The starting design is an antibody Fv that lies across the helices of an ANTAR domain-containing protein from Chloroflexota, making most of its contacts through VL. All structures and binding effects described here are computed, with nothing measured.

Target: MLGAHEQRSEVARLLSQISSEYEAAQRGLVGLSYGMSQHDFITARMENMGQLHTELQSIVGDVAIAMIADRLNTIHS

Starting design: VH: QVQLQESGAELVRPGASVKLSCKASGYTSTNDKINWVKQRPGQGLEWIGNINLNNGNTNYNQKFKDKATLTVDKSSNTAYIQLSSPTSEDSAVYYCTRLTSFKVYWGQGTTLTVSA VL: DIQLTQSPALMSASPGEKVTMTCSASSSRILVYWYQQKPRSSPKPWIYLFRFLASGVPARFSGSGSGTSYSLTISSMEAEDAATYYCQQEYSSRMTFGGGTKLELK

Folding the sequences together gives this model.
Amino acid sequence: MLGAHEQRSEVARLLSQISSEYEAAQRGLVGLSYGMSQHDFITARMENMGQLHTELQSIVGDVAIAMIADRLNTIHS
Amino acid sequence: QVQLQESGAELVRPGASVKLSCKASGYTSTNDKINWVKQRPGQGLEWIGNINLNNGNTNYNQKFKDKATLTVDKSSNTAYIQLSSPTSEDSAVYYCTRLTSFKVYWGQGTTLTVSA
Amino acid sequence: DIQLTQSPALMSASPGEKVTMTCSASSSRILVYWYQQKPRSSPKPWIYLFRFLASGVPARFSGSGSGTSYSLTISSMEAEDAATYYCQQEYSSRMTFGGGTKLELK
């Protein structure tokens, strides 16, 4: 089983990856192209966030959504 | 592709127990939850509770804790809501929704009419 | 539970007008979604995660806000936009809906 410090490091990593996917999705709103449609790009970011959320929830349980919301609320325009 | 198929409209007498169903298809996930939402005619949306399709764990809105019982049949991926001692206040459309990480899917709704 | 207060409860707009409706939350630790509902229809997902439009939603719609204050904006009203709009929050595997804003065509 993971120790307390290892769990905190993993939680921090997952939240950072979630916020990175969210920021990438925001950039997709302004027309960035990576060789796929804007819709497909944003959808892929949302699917990645969903997988990361599942991993986070396996560690912290139902508080995962609140932690994600806290992190995303620190991301401003 | 995720789909939610709800049972058909029901007409029941007061006090007659009723059980509505919501069959989920097109996915598997350890975190899939089915939420139940009530909407009375001309009124807003009320969350009743949810159930995890894989382990049966439930969360209830306290308003509905003595009214609604949520269950699941894992083999058919079907969630159920049972309403105890229905009254006219329970006449509403009942929606099931699937809450997956950041994605929400809605069933078509089941109309329940409780009449004398 | 977290409470969501939508305002106004009822509003009217003429074609071409900018429309803004708000959703105030009792907590900032939430994820916010918006739904459109027309009479005799189930609610339709409209905006995910504060600002991302659901598939098929016209680009004239936008979501904004942070903390405890969120808005849905229509840049130029069209007749088909007349509907009731609900905000919804997700917190600790629980849901709460706002009371709705009914938008009518003037």

Numbering is sequential along each chain. Binder residues carry VH or VL, and residues without a prefix belong to the target.

In CDR-L2, VL Leu49, VL Phe50 and VL Phe52 gather around Tyr22, while VH Phe102 of CDR-H3 rests on Met49, Gly50 and His53. VL Leu31 covers Ile65 and Ala69. Salt bridges join VL Arg29 to Asp70 and VH Lys33 to Asp62, and VL also hydrogen-bonds to Asp62 and Asn73. Each variant is compared with the reference, the best design so far, which is initially this one.

VH T30D + VH S101I + VL S55R leaves predicted binding essentially unchanged. VH Ile101 reaches His53 and Ile68, and VL Arg55 leans on His39, while VH Asp30 makes no lasting contact. VH Phe102 loses His53, so the gains may be offset. The reference stays.

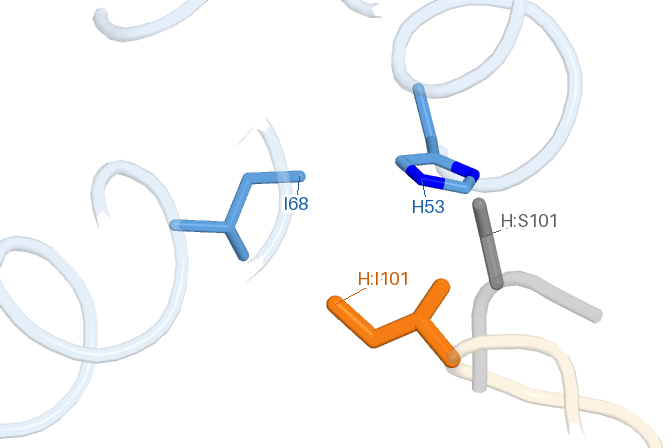
VH S101I near His53 and Ile68, old binder superposed on the new pose, with the old side chain gray, the new orange and target residues blue. Dashes in these pictures mark polar contacts in a single prediction; some don't hold up in repeat predictions, and the text doesn't count them.

VL F52T ranks about the same and is not kept. The ring covered Tyr22, Ala25, Gln26, Leu29 and Met46; threonine retains Met46 and hydrogen-bonds to Gln26. Backbone bonds to Asn73 are lost, but VL Leu49 gains one to Tyr22. New polar contacts may compensate for the smaller hydrophobic surface.

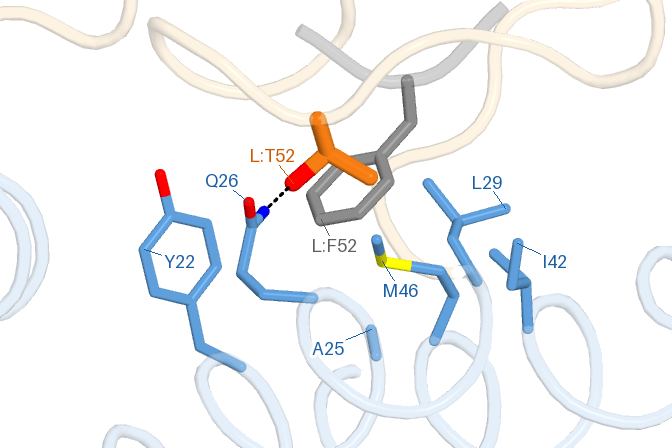
VL F52T beside Tyr22, Gln26, Leu29 and Met46.

VL I30T + VL L31D + VL F52Y ranks far worse, and no reliable pose emerges. A carboxylate replacing VL Leu31 would be costly to bury against Ile65 and Ala69, which makes it a plausible cause, though the mutations cannot be separated.

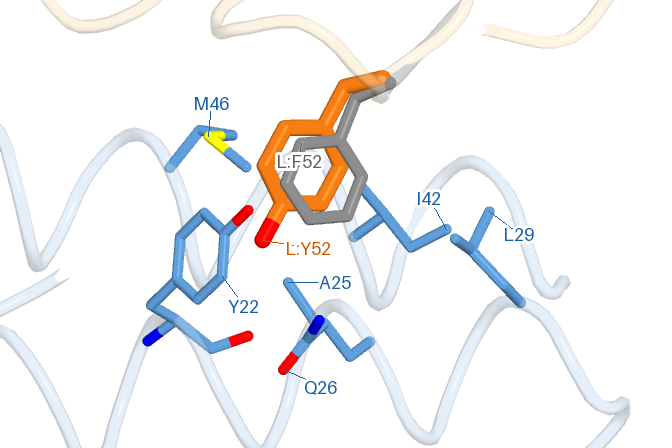
VL F52Y superposed on the reference pose, near Tyr22, Gln26 and Met46.

VH F102E + VL L31F + VL S92R is predicted to bind far more weakly. The Fv cannot be placed with confidence, so only the old contacts offer clues. A charge replaces the ring on Met49 and Gly50, and the side chain facing Ile65 grows bulkier; either could spoil the fit.

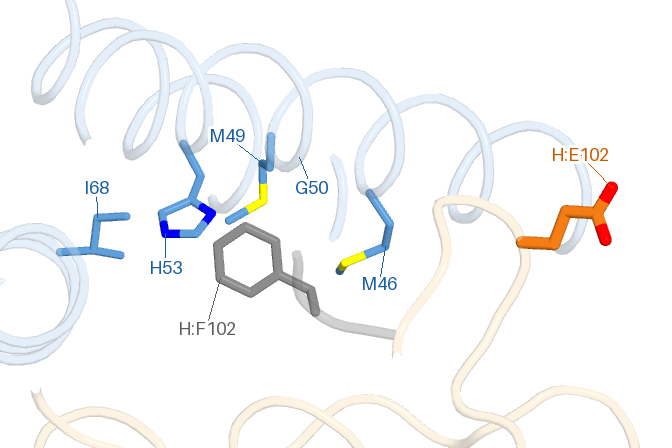
VH F102E overlaid on the reference pose, with Met49, Gly50 and His53.

VH S101I + VL L49Y + VL F50N underperforms in silico. The pose shifts: VL Tyr49 hydrogen-bonds to His53 but gives up the leucine's contacts with Tyr22 and Met46, and VL Asn50 loses Tyr22 and Leu72. VH Ile101 settles against Gly50, His53 and Thr54, apparently without making up the loss.

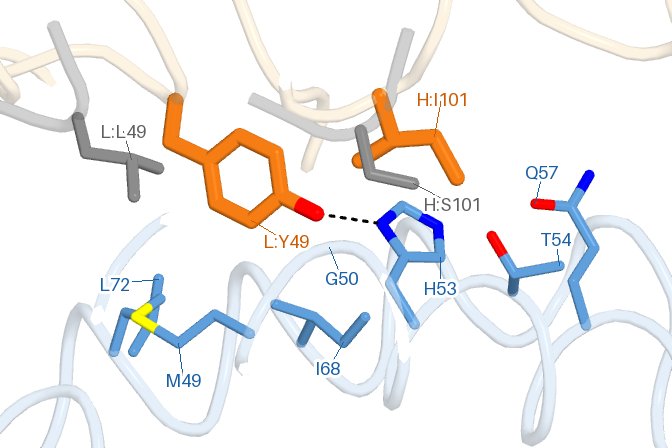
VL L49Y and VH S101I with Met49, Gly50, His53 and Thr54.

With VL R29I + VL R51K + VL E90Y, predicted binding is sharply reduced. No dependable pose remains to inspect. Isoleucine cannot reproduce the salt bridge from VL Arg29 to Asp70, a possible cause, though a larger residue beside Ile65 could also contribute.

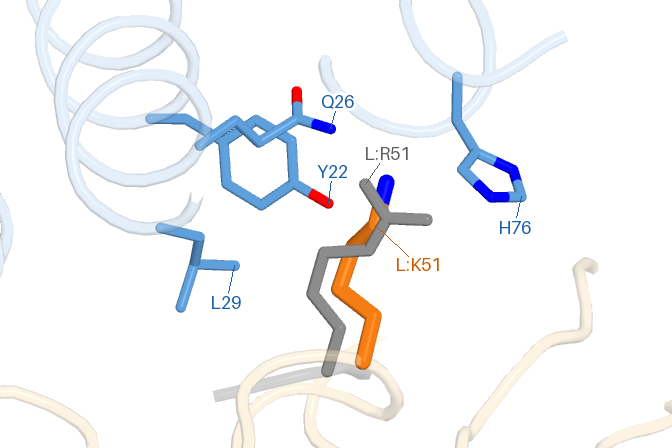
VL R51K near Tyr22, Gln26, Leu29 and His76.

VL L31R + VL L49I + VL S92N ranks far worse, with its placement unresolved. Both leucines sat on largely nonpolar surfaces. Arginine would bring charge to Ile65 and Ala69, and the branching of isoleucine may fit less well among Tyr22, Met46 and Met49.

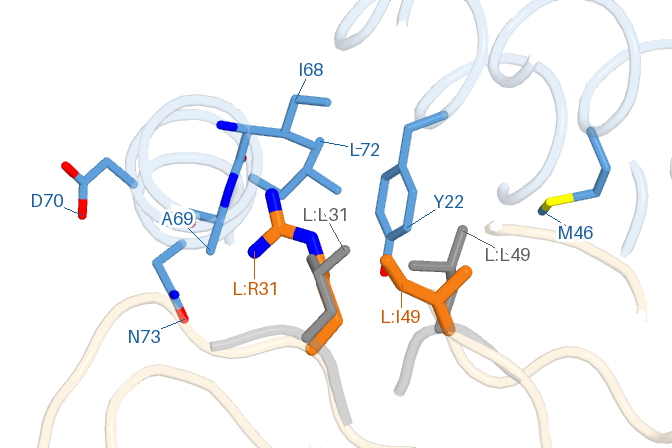
VL L31R and VL L49I on the reference pose, near Tyr22, Met46 and Ala69.

VH S101R + VL F52E + VL S93D is predicted to bind much worse and yields no trustworthy pose. VL Ser93 hydrogen-bonded to Asp62, which would probably repel an aspartate. Glutamate would also put a charge on the hydrophobic patch that VL Phe52 covered.

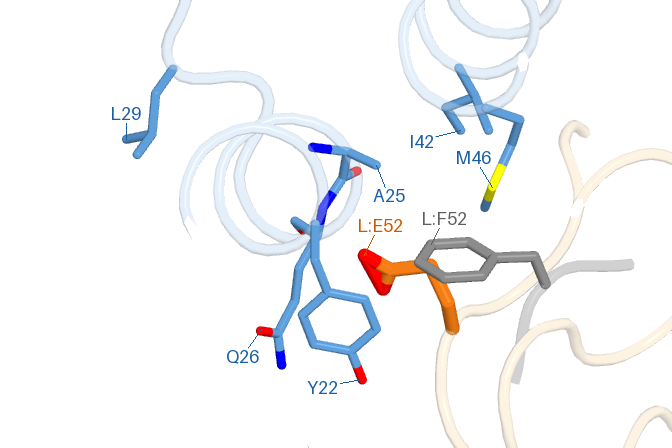
VL F52E with Tyr22, Leu29, Ile42 and Met46.

VL S28I + VL L31F + VL F50E underperforms badly in silico. VL Phe31 still meets Ile65 and Ala69, but VL Ile28 loses the backbone bond to Asn73 and VL Glu50 leaves Tyr22 and Leu72. The salt bridge from VL Arg29 to Asp70 also breaks, so several losses may add up.

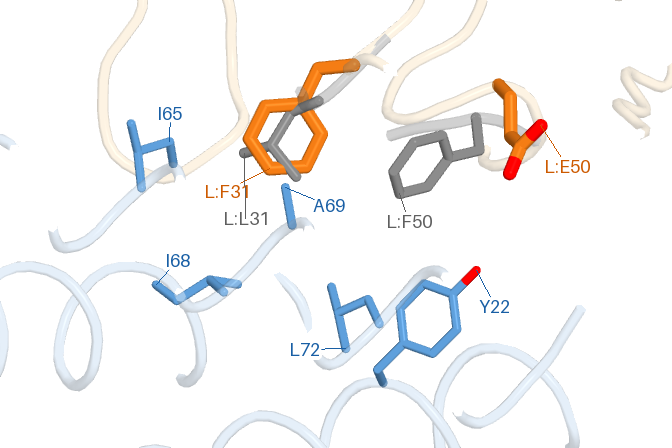
VL L31F and VL F50E beside Tyr22, Ile65, Ala69 and Leu72.

VH F102Y + VL R29V + VL S93L ranks far worse, without a convincing pose. The VL mutations remove the polar groups that engaged Asp70 and Asp62, potentially leaving those acids against greasy side chains. The effect of the added tyrosine hydroxyl cannot be singled out.

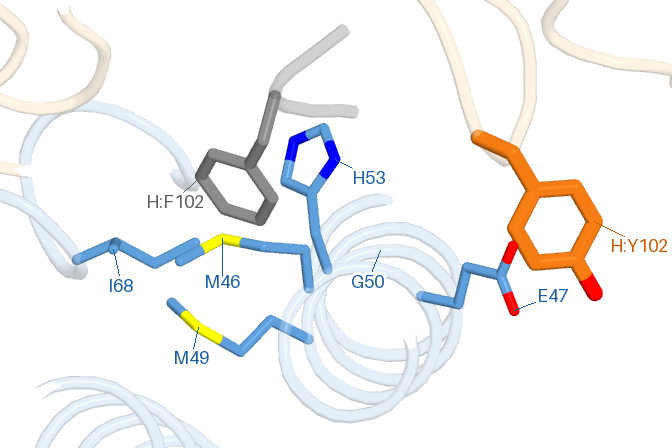
VH F102Y placed on the reference pose, near Met49, Gly50 and His53.

VH K103R is predicted to bind better and becomes the reference. Lysine had no persistent contact, whereas arginine just brushes Thr43 and Glu47. Its longer reach and broad guanidinium group may suit this polar spot, although such light contacts explain the gain only partly.

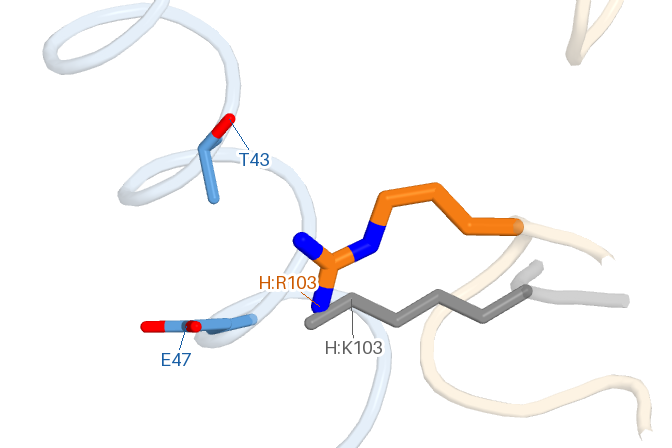
VH K103R beside Thr43 and Glu47.

VL L53F + VL S92M + VL M95S outperforms the new reference in silico and is carried forward. VL Phe53 reaches Leu29, which the leucine did not, and VL Met92 lies against Asp62 and Val63 where serine only grazed Asp62. VL Ser95 has no stable target contact. Added packing is a likely benefit, alongside a new hydrogen bond from VH Asn31 to Gln57.

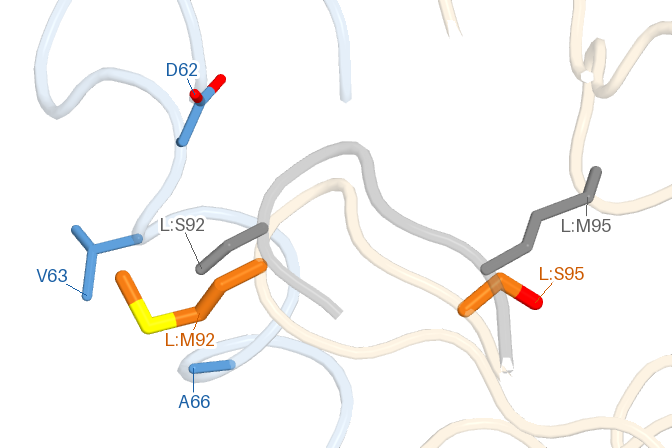
VL S92M and VL M95S, with Asp62, Val63 and Ala66.

With VH N57D + VL Y48D + VL E90H, predicted binding is improved, and this becomes the reference. None of the new side chains makes substantial contact, and VL Asp48 largely gives up the tyrosine's packing on Met46. However, VH Arg103 exchanges a salt bridge with Glu47 for hydrogen bonds to His39 and Thr43. The benefit may therefore be indirect, through repositioning of the arginine.

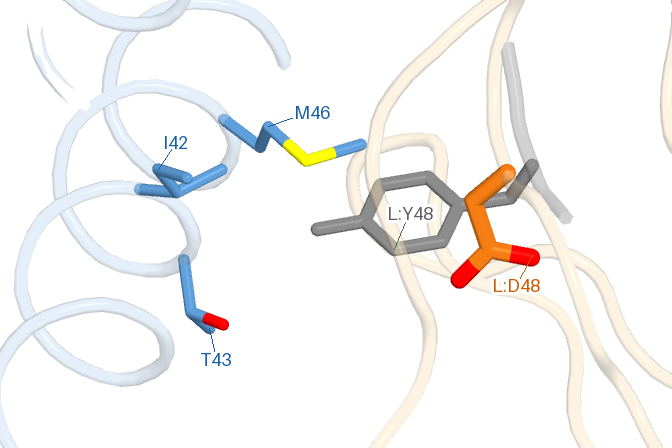
VL Y48D near Ile42, Thr43 and Met46.

VH F102S is predicted to bind more weakly. Serine touches Met46 and hydrogen-bonds to Glu47, and VH Ser101 picks up His53, but the ring spanning Met49, Gly50 and His53 is gone. Glycine leaves a hollow on a helix that a ring can fill, and the new polar contacts seem a poor substitute.

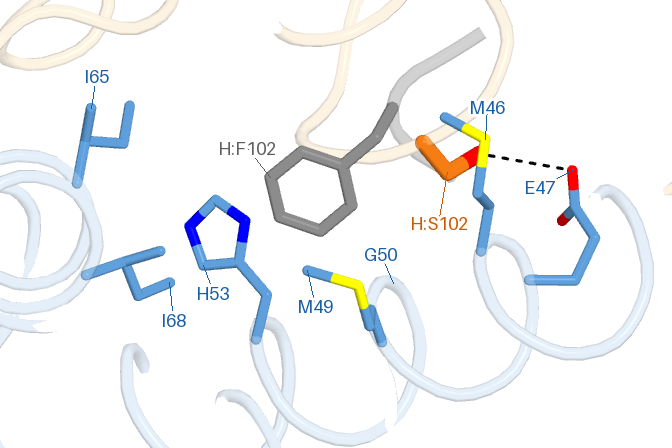
VH F102S among Met46, Glu47, Met49, Gly50 and His53.

VL F50A ranks about level with the reference, which is retained. Alanine loses Tyr22 and Leu72, but VL Leu49 takes over Leu72 and VL Arg51 settles against His76. This ring appears dispensable here, perhaps because its neighbours adjust.

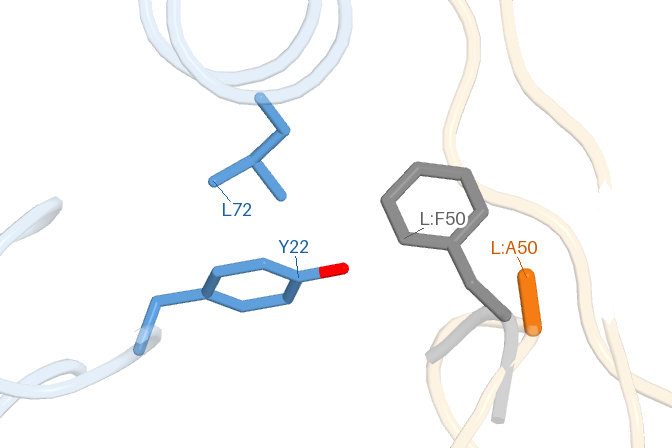
VL F50A with Tyr22 and Leu72.

VL H90F makes no appreciable difference to predicted binding and is not adopted. Either ring only skims Ile65, consistent with a position that contributes little directly.

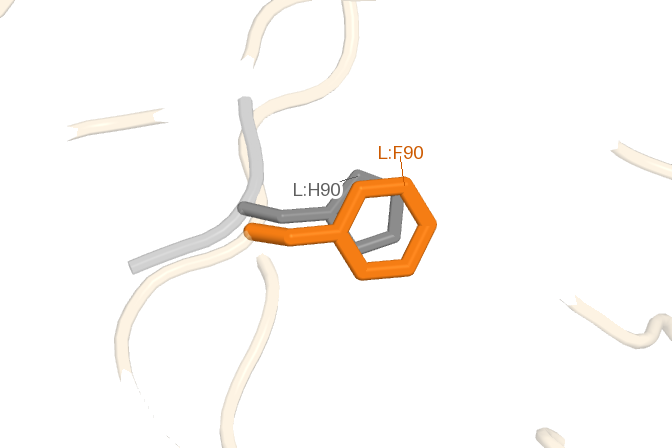
VL H90F, with no target residue close enough to draw.

VH R103A + VL F53L + VL H90Y ranks worse. Alanine removes the hydrogen bonds to His39 and Thr43. In the reference, VL Phe53 now spans Leu29, Tyr34, Gln38, His39 and Ile42, and leucine holds none of them. VL Tyr90 remains marginal at Ile65, so the other two mutations are the likelier causes.

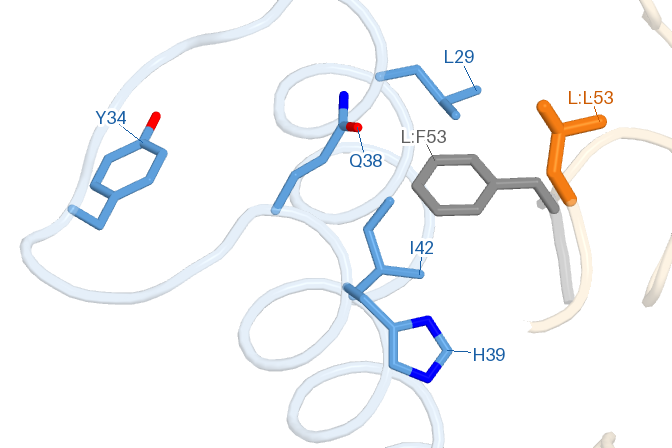
VL F53L near Leu29, Tyr34, Gln38, His39 and Ile42.

VH S101H + VL F50W + VL F52V is predicted to bind far more weakly. VH His101 adds Gly50 and VL Trp50 adds Ala69 and Asn73, but VL Val52 loses Gln26, Leu29 and Ile42. VH Arg103 also releases His39, and VL Leu31 leaves Ala69. The larger rings may gain their contacts at the expense of the surrounding fit.

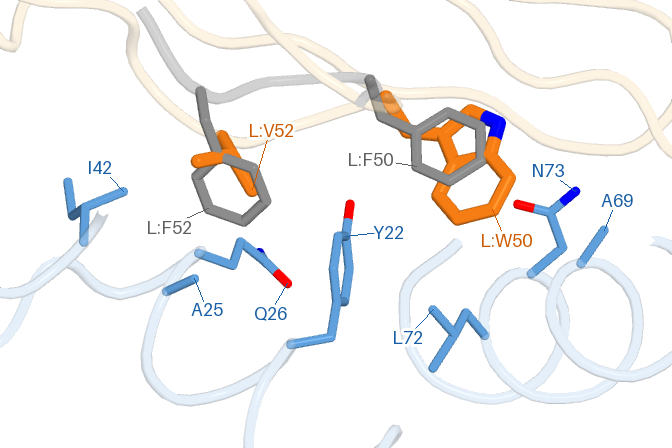
VL F52V and VL F50W with Tyr22, Ala25, Ala69 and Leu72.

The best design overall carries VH N57D + VH K103R + VL Y48D + VL L53F + VL E90H + VL S92M + VL M95S. It ranks far better than the start, and its interface is predicted with confidence.

Final design: VH: QVQLQESGAELVRPGASVKLSCKASGYTSTNDKINWVKQRPGQGLEWIGNINLNNGDTNYNQKFKDKATLTVDKSSNTAYIQLSSPTSEDSAVYYCTRLTSFRVYWGQGTTLTVSA VL: DIQLTQSPALMSASPGEKVTMTCSASSSRILVYWYQQKPRSSPKPWIDLFRFFASGVPARFSGSGSGTSYSLTISSMEAEDAATYYCQQHYMSRSTFGGGTKLELK

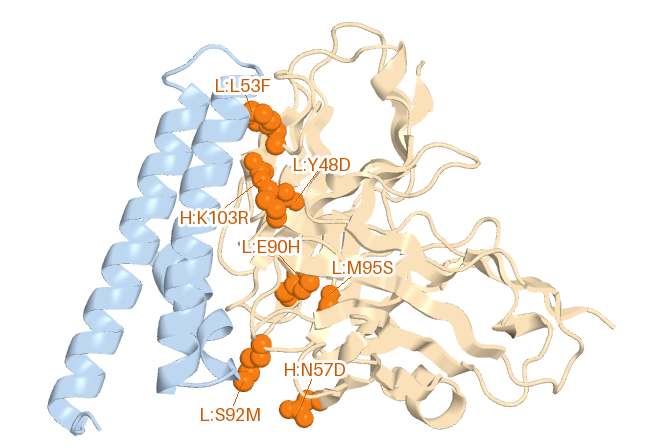
The final complex, with the target pale blue, the binder pale orange and side chains that differ from the start as orange spheres.

Against this target, the predictions favor hydrophobic coverage of the helices with well-placed polar partners around it. The clearest evidence, from single mutations, is in CDR-H3: phenylalanine ranks above serine at VH 102, over Met49, Gly50 and His53, and arginine ranks above lysine at VH 103, where it ends up bonding to His39 and Thr43.

Evidence from combined mutations is less direct. It supports an aromatic VL Phe53 by Leu29 and Ile42, VL Met92 against Val63, and leucines at VL 31 and VL 49 for the surfaces around Ile65 and Met46. It also favors keeping VL Arg29 and VL Ser93 as partners for Asp70 and Asp62. VL Phe52 covers a broad patch, yet threonine is tolerated there in the starting design, as alanine is at VL 50 in the final one, so a visible contact need not be essential.

The changes to avoid, all seen in poorly ranked combinations, are charges at VL 31, VL 50, VL 52 or VH 102, nonpolar replacements for VL Arg29, and an acid facing Asp62. Extra bulk is not favored when its new contacts come with the loss of established ones.